# Nanobody design against an Alteromonas TonB C-terminal domain-containing protein

Target, a TonB C-terminal domain-containing protein from Alteromonas: MKYAFLASVFTLLSFNVHAVDVFGAVEITHLSPEKAERIWEREKQVMPRSPKAMAMKSVRGCSVFKFDVTEEGKVKNLELVSSLPEAKHFKPVKKLIKGWDWKVIEGKAKANEQKLVRLDFCMNRESSESVEAQCKAQTQLACE

Starting nanobody, numbered sequentially along the chain: EVQLVESGGGLVQAGGSLRLSCVASGITSPLFYMAWYRQPPGNERDWVATIYRTVTIYADSVKGRFTVSRDNAKNTLYLQMNSLEPEDTATYYCWDRGRKIWGQGTLVTVSS

The predicted pose of the binder on its target:
């Protein structure tokens, strides 16, 4: 018998073990001033991504910031005024807001504008479309 | 039905003060997201101030002279107006931003 070769074919079962897909969304709500009263808008209108430090810790919830946009288009007096969960989770959002570039809305004159802005951070395991819808709905809830 | 009723308007001399009230009826939750607007005679409605929870912001023209406050036990929003000027003459409205409801307004006339 010349066939003493046992080829052990280990059939690796392809377990489709995905790392669980996590979908994120960010919503920005301009609480004040209302659209008709605004002087300053963000130069880039796309939604920001969650700050890396917050994404790595799976931070979700909401935060409300009060700040000035000066006549020079600079952010001053930036304050976290409410959040859910606790304020410590949203410290990275200050850097995000300070990094925004501002432009005067067409037809408006440069002036100091005090803003109240809410940011919502949402995550789920369903889909990009689902988490975006979830986050839009979340903006209607209390942020405190 | 939910209603907002403003009161406290009237005639006042320049440099004087008034306190406006906006009383909500038919509500089951607090007045946490409210604003004051005003409409000068013959002009468009202008934003005056916003209150969101405990945070207030003001139009530059009233900052330092006007103060918004709220009493949730009475379902009432207030506008304290100090150092009034003739340019403050307007019909004042409260706006419930959360419910998208306007009050009927109260007239403030500031004479020189």
């Amino acid at each position: 018998m010349k066939y003493a070769f046992l080829a052990s074919v280990f059939t690796l079962l392809s377990f489709n073990v995905h790392a669980v897909d996590v979908f994120g969304a960010v919503e920005i709500t301009h609480l004040s001033p209302e659209k008709a009263e605004r002087i300053w808008e963000r130069e880039k209108q796309v939604m920001p991504r969650s700050p890396k430090a917050m994404a790595m810790k799976s931070v979700r919830g909401c935060s409300v910031f009060k700040f000035d946009v000066t006549e020079e288009g600079k952010v001053k007096n930036l304050e976290l005024v409410s959040s859910l969960p606790e304020a410590k989770h949203f410290k990275p959002v200050k850097k995000l807001i300070k990094g925004w570039d501002w432009k005067v809305i067409e037809g408006k004159a440069k002036a100091n504008e005090q803003k109240l802005v809410r940011l919502d951070f949402c995550m789920n395991r369903e889909s990009s479309e689902s988490v975006e819808a979830q986050c839009k709905a979340q903006t209607q809830l209390a942020c405190e | 039905e939910v209603q907002l009723v403003e009161s406290g308007g009237g005639l006042v001399q320049a440099g004087g003060s008034l306190r406006l009230s906006c009383v909500a009826s038919g509500i089951t939750s607090p007045l946490f997201y409210m604003a004051w607007y005003r409409q000068p005679p013959g002009n468009e409605r202008d934003w005056v101030a916003t209150i969101y929870r405990t945070v207030t912001i003001y139009a530059d023209s009233v900052k330092g002279r006007f103060t918004v406050s709220r009493d949730n036990a009475k379902n009432t929003l207030y506008l304290q107006m100090n150092s009034l000027e003739p340019e403050d003459t307007a019909t004042y409205y409260c706006w419930d931003r959360g419910r998208k409801i306007w009050g009927q307004g109260t007239l403030v006339t500031v004479s020189s």

All structures here are computed, and each mutation's effect is inferred from the predicted interface rather than measured.

## CDR2 and the target's strands

The first variant, Tyr52Asp in CDR2, is predicted to impair binding severely. In the parent, the starting nanobody, Tyr52 rests against target Leu31 and Leu116 and hydrogen-bonds to target Arg118. Aspartate yields no reliable complex, plausibly because a short, charged side chain cannot cover those leucines.

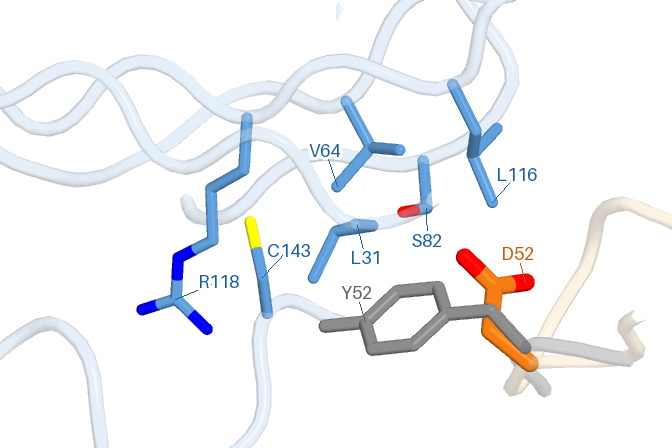
Tyr52Asp overlaid on the parent's pose, with the old side chain gray, the new one orange and target residues, including Leu31, Leu116 and Arg118, blue. The close-ups each come from a single predicted structure, whose polar contacts are dashed; the text counts only contacts that most of the models share.

Tyr52Lys/Arg53Trp/Tyr58His is also expected to be a much weaker binder. Besides the ring at 52, it removes Arg53, which forms a salt bridge with target Glu144, and Tyr58, which only grazes target Gln114. The nanobody cannot be placed with confidence, and the three effects cannot be separated.

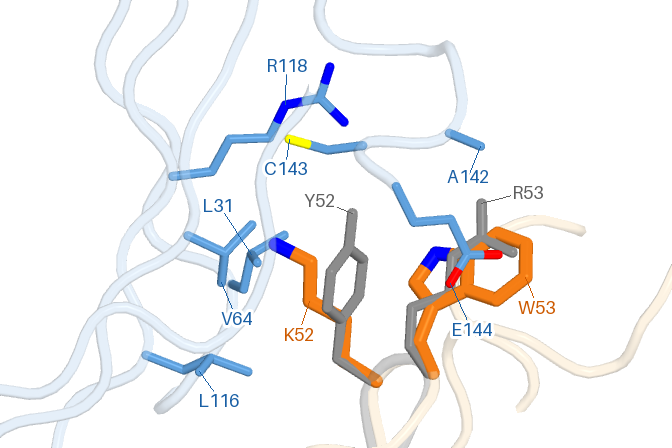
Tyr52Lys and Arg53Trp overlaid on the parent's pose, near target Leu116, Arg118 and Glu144.

Tyr52Met/Thr56Tyr/Ile57Thr is expected to reduce affinity sharply. The parent's Thr56 bonds through its backbone to target Lys66, while Ile57 sits among target Ser32, Lys66, Gln114 and Leu116. No convincing pose emerges, perhaps because positions 52 and 57 both lose nonpolar surface.

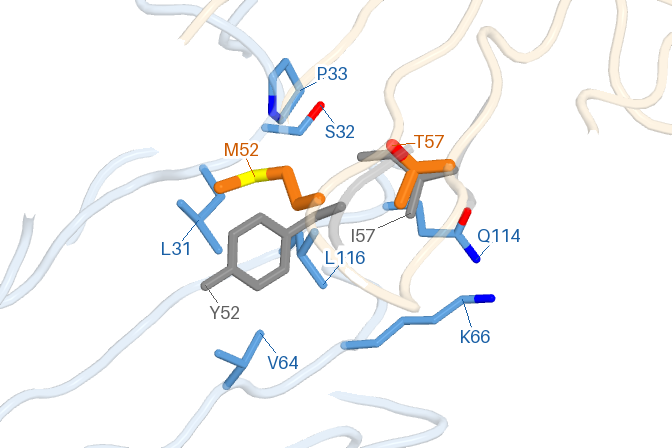
Tyr52Met and Ile57Thr overlaid on the parent's pose, near target Leu31, Gln114 and Leu116.

## CDR1 beside target Leu31 and Glu144

Tyr33Phe/Val55Tyr, spanning CDR1 and CDR2, is predicted to impair binding greatly. Phenylalanine lacks the hydroxyl that Tyr33 offers the backbone of target Leu31, and tyrosine adds bulk where Val55 fits against target Val81 and Leu116. Either change could explain why no dependable complex is found.

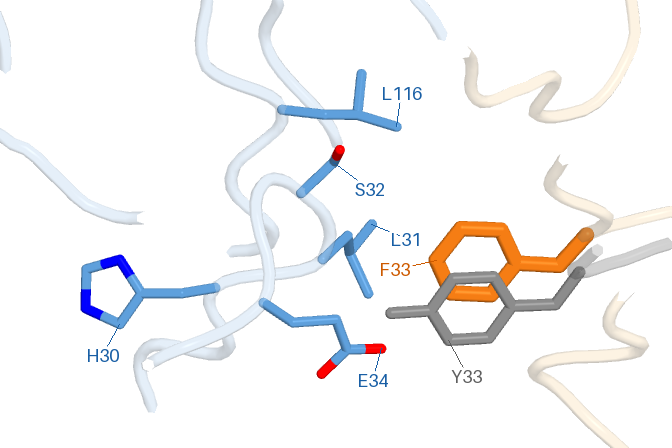
Tyr33Phe beside target His30, Leu31 and Ser32.

With Tyr33Trp, predicted binding is essentially unchanged. Tryptophan keeps both the packing against target Leu31 and the hydrogen bond to its backbone, presumably through the indole NH. The larger ring brings no evident benefit, so the parent stays.

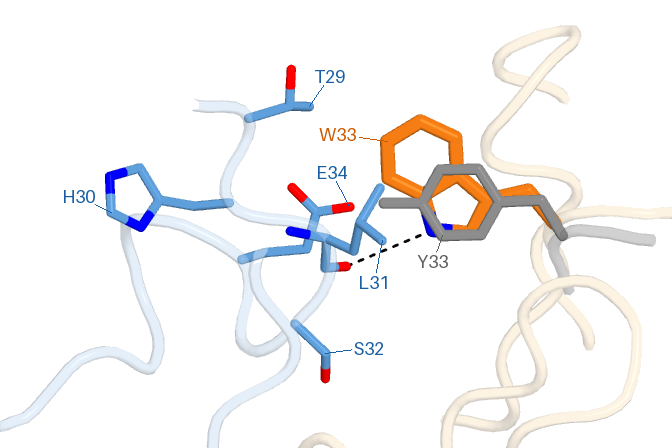
Tyr33Trp beside target Thr29, His30 and Leu31.

Tyr33Arg is expected to be a far weaker binder. There is no trustworthy pose to explain why, though a long, positively charged side chain may be hard to accommodate beside target Leu31.

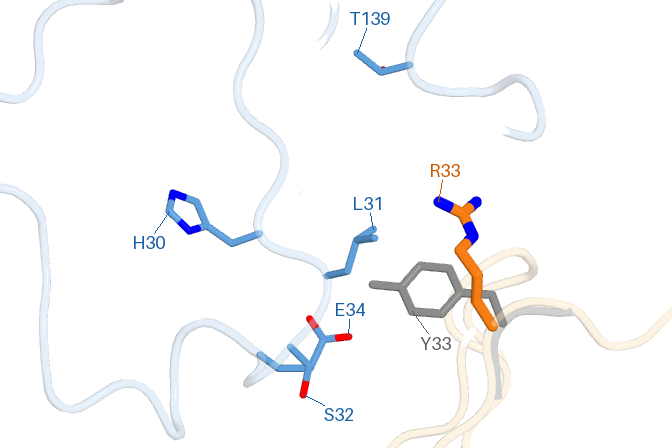
Tyr33Arg with target Leu31, Glu34 and Thr139.

One residue along, Phe32Asn is predicted to improve binding and becomes the parent. Phe32 has no steady partner, and asparagine only brushes target Glu144, but CDR2 rearranges its contacts. Tyr52 leaves target Leu31 and Arg118 to lean on Val81 and hydrogen-bond to Ser82, while the nanobody's Arg53 trades target Ala142 for Ser82. The benefit may therefore be partly indirect.

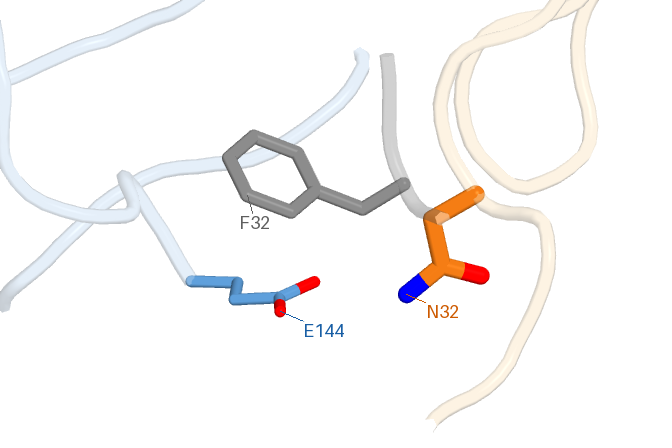
Phe32Asn beside target Glu144.

## The target's Gln114 strand and C-terminal end

Ile57Phe/Gly98Asn/Lys100Gln is expected to enhance affinity, and all three mutations are carried forward. In this parent, Ile57 touches target Ser32, Gln114 and Lys115; the broader phenylalanine also reaches Leu116. Two previously idle CDR3 positions now meet the target, Asn98 against Ala142 and Gln100 lightly against Gln140.

Elsewhere, the nanobody's Arg97 exchanges its salt bridge with target Glu34 for a hydrogen bond to Gln140. Framework Asp60 gains a backbone hydrogen bond to target Glu37, although their negative charges lie close. No single mutation can be credited from this variant.

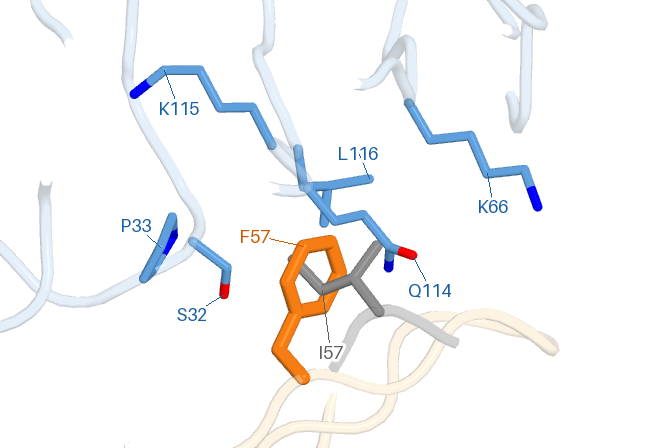
Ile57Phe among target Ser32, Gln114, Lys115 and Leu116.

Arg53Asn is predicted to impair binding severely. Arginine lies along target Val81 and Ser82, bonds to the Val81 backbone and pairs with Glu144. Asparagine merely rests against Glu144, and the nanobody shifts, with framework Trp47 leaving target Pro33 and Glu34. Arginine's length and charge probably let it bridge the strand and the target's C-terminal end.

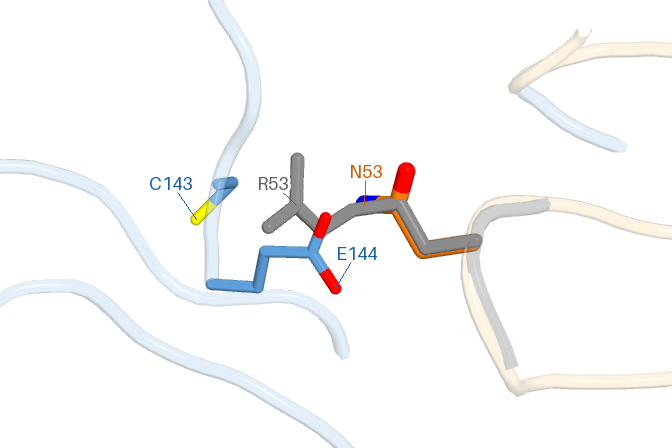
Arg53Asn near target Cys143 and Glu144, with the parent overlaid on the variant's pose.

A large drop in affinity is expected for Asn32Asp/Tyr33Ser/Thr56Ile. The parent's Asn32 now hydrogen-bonds to target Glu144, and aspartate replaces that bond with a likely repulsion between acids. Ser33 loses target Leu31, Ile56 loses a backbone hydrogen bond to target Gln114, and the pose moves. The charge clash is a reasonable suspect, but it is not isolated.

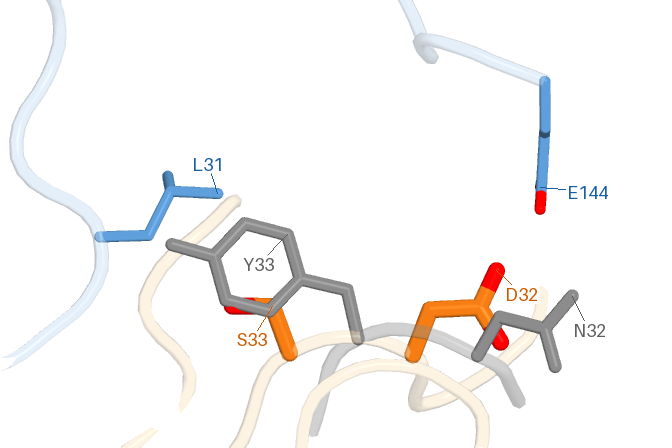
Asn32Asp and Tyr33Ser with target Leu31 and Glu144.

Phe57Leu is expected to be a much weaker binder. Leucine still touches target Gln114, Lys115 and Leu116 but no longer reaches Ser32. The hydrogen bonds from Asp60 to target Glu37 and from Arg97 to target Gln140 also disappear. This suggests that the flat phenyl ring spans the site better than a branched aliphatic group.

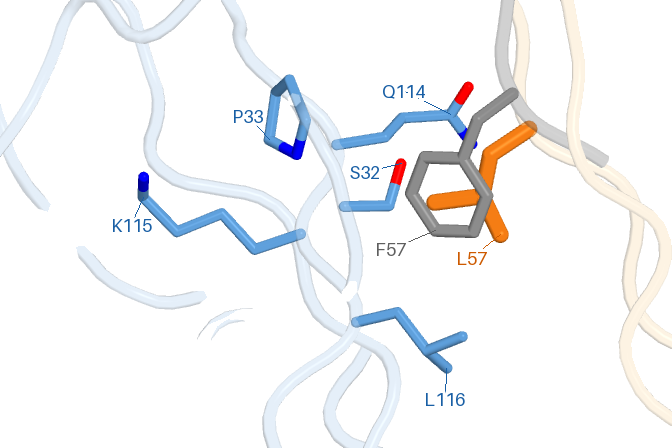
Phe57Leu with target Ser32, Pro33 and Gln114 to Leu116.

## CDR1 and CDR3 around target Leu31

Tyr33Asp/Gln100Lys is predicted to improve binding, and the pair is kept in the parent. The mutated residues' own contacts do not explain this: Asp33 gives up target Leu31, and the restored Lys100 skims target Gln140 just as glutamine does.

The gains lie elsewhere. Arg97 leaves target Gln140 to bond with the Leu31 backbone, Thr50 hydrogen-bonds to target Ser32, and Ala59 settles against target Glu37. Removing the ring at 33 may make room for Arg97, although neither mutation is tested alone.

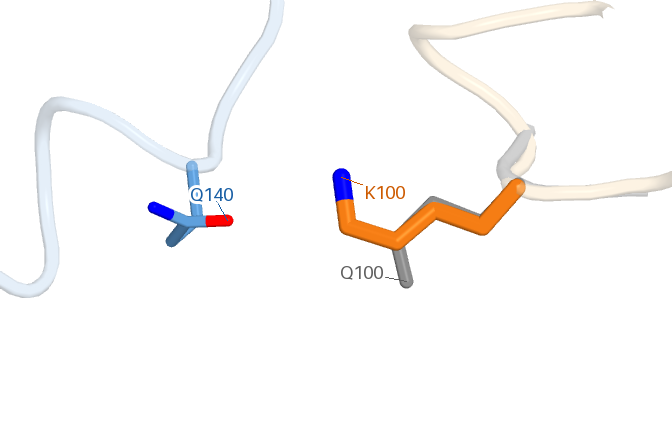
Gln100Lys beside target Gln140.

## The CDR2 aromatics and their surroundings

Asn32Ala/Phe57Leu is expected to reduce affinity greatly. Alanine cannot make asparagine's hydrogen bond to target Glu144, and leucine again falls short of target Ser32. Since Phe57Leu is damaging alone in the previous parent, the alanine's share is uncertain.

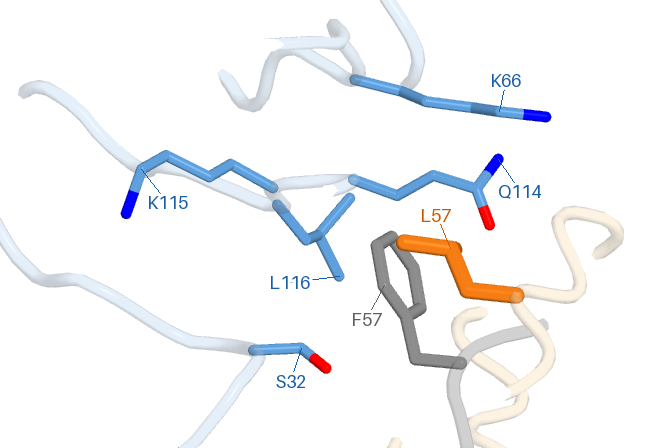
Phe57Leu with target Ser32, Lys66 and Gln114 to Leu116.

Tyr52Phe is predicted to impair binding, though less drastically. The ring stays against target Val64, Val81, Ser82 and Leu116, but the hydrogen bonds to Ser82 and the Cys143 backbone are gone. A new bond from Asn98 to target Glu144 does not compensate. With the ring's packing preserved, the hydroxyl appears to matter in its own right.

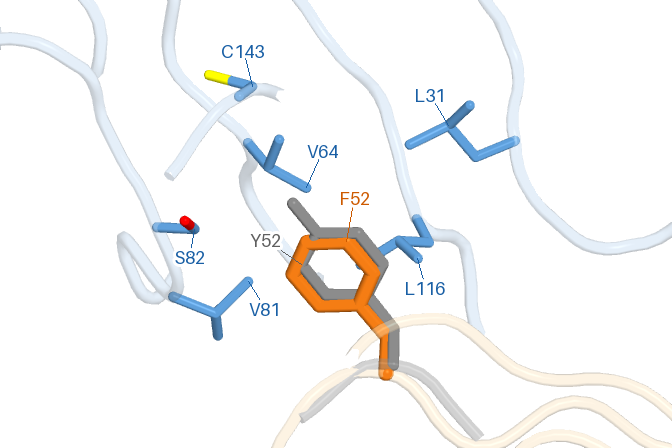
Tyr52Phe among target Val64, Val81, Ser82, Leu116 and Cys143.

Tyr52Trp/Arg97Pro is expected to be a far weaker binder. Tryptophan may be too large for the tyrosine's site, while proline cannot reproduce arginine's reach to target Leu31 and may distort CDR3. Without a credible pose, both explanations remain conjecture.

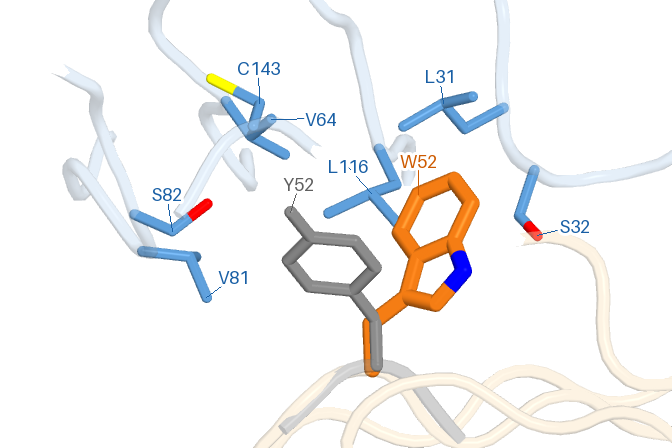
Tyr52Trp overlaid on the parent's pose, near target Val64, Ser82 and Cys143.

For Phe57Tyr, the prediction is severely impaired binding. Only a hydroxyl is added to the ring lying against target Ser32 and Gln114 to Leu116, yet no well-defined complex results. The site may lack either room or a hydrogen-bond partner for it.

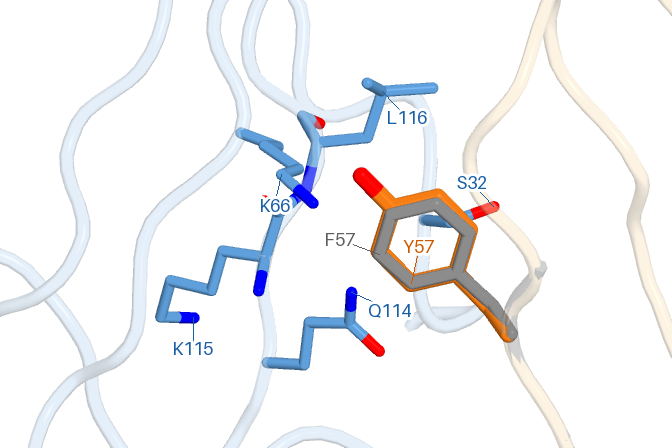
Phe57Tyr overlaid on the parent's pose, near target Ser32, Lys66 and Gln114 to Leu116.

Asn32His/Thr54Lys/Arg97Tyr is expected to reduce affinity steeply. Thr54 has no lasting target contact, but Asn32 bonds to target Glu144 and Arg97 to the backbone of target Leu31. Rings may not match the geometry of those two donors, although the pose is too uncertain to tell.

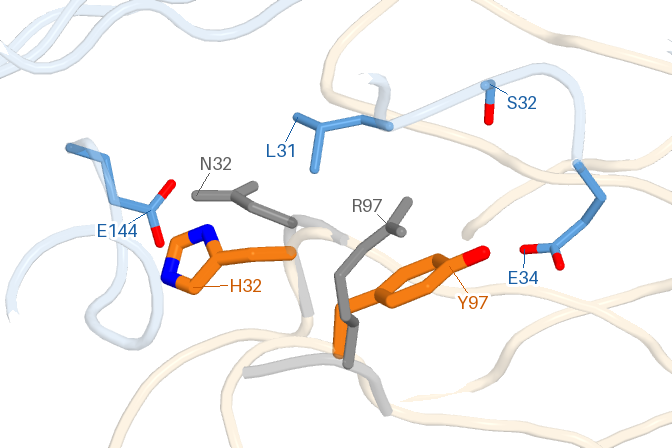
Asn32His and Arg97Tyr overlaid on the parent's pose, near target Leu31, Glu34 and Glu144.

Thr50Gly/Ala59Ile is predicted to impair binding heavily. Glycine removes the hydroxyl available to target Ser32, and isoleucine may crowd target Glu37 where alanine fits. No reliable complex is available to distinguish the two.

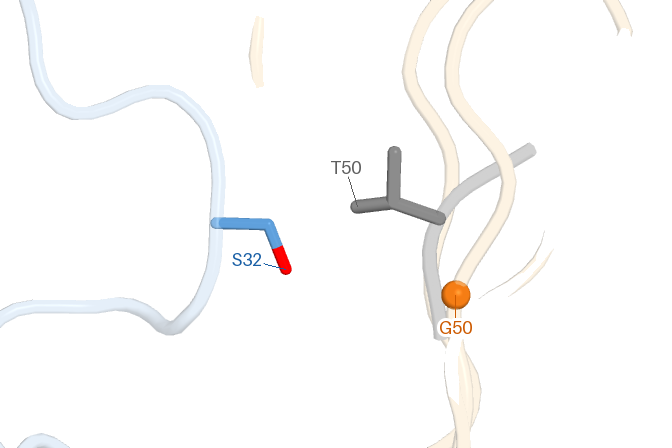
Thr50Gly beside target Ser32.

## The whole interface

The best design is the parent produced by Tyr33Asp/Gln100Lys. It differs from the start by Phe32Asn/Tyr33Asp/Ile57Phe/Gly98Asn, has a confidently modelled interface, and is expected to be a much stronger binder.

Final nanobody: EVQLVESGGGLVQAGGSLRLSCVASGITSPLNDMAWYRQPPGNERDWVATIYRTVTFYADSVKGRFTVSRDNAKNTLYLQMNSLEPEDTATYYCWDRNRKIWGQGTLVTVSS

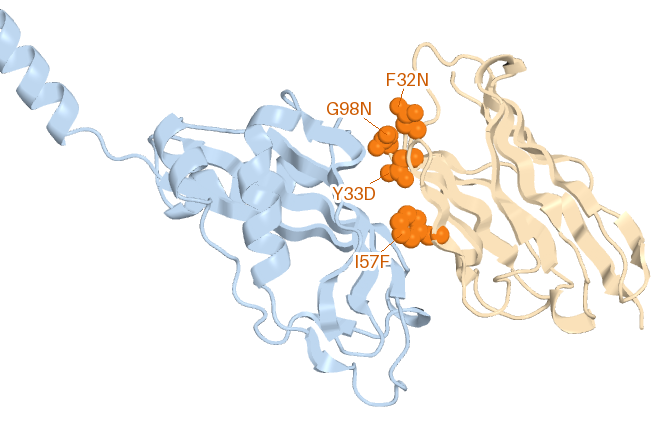
The final complex, with the target pale blue, the nanobody pale orange and side chains that differ from the start as orange spheres.

The predictions favor an interface built around CDR2, with the clearest evidence at three positions. Position 52 suits tyrosine, whose ring covers target Val64, Val81 and Leu116 while its hydroxyl reaches Ser82 and the Cys143 backbone. Position 53 suits arginine, long enough to link target Val81 with Glu144. Position 57 suits phenylalanine, spanning target Ser32 and the Gln114 to Leu116 strand.

Around that core, and with less direct evidence, they favor hydrogen-bonding side chains: Asn32 for target Glu144, Thr50 for target Ser32 and Arg97 for the backbone of target Leu31. The nanobody's compact Val55, Ala59 and Asn98 supply further packing, and framework Tyr37, Trp47 and Asp60 engage the target from Pro33 to Glu37. Position 33 need not touch the target at all.

The predictions disfavor removing the hydroxyl at 52, shortening and neutralizing 53, placing leucine or tyrosine at 57, and placing arginine at 33. An acid at 32 facing target Glu144 and extra bulk at 55 or 59 also look unfavorable, though these appear only alongside other mutations.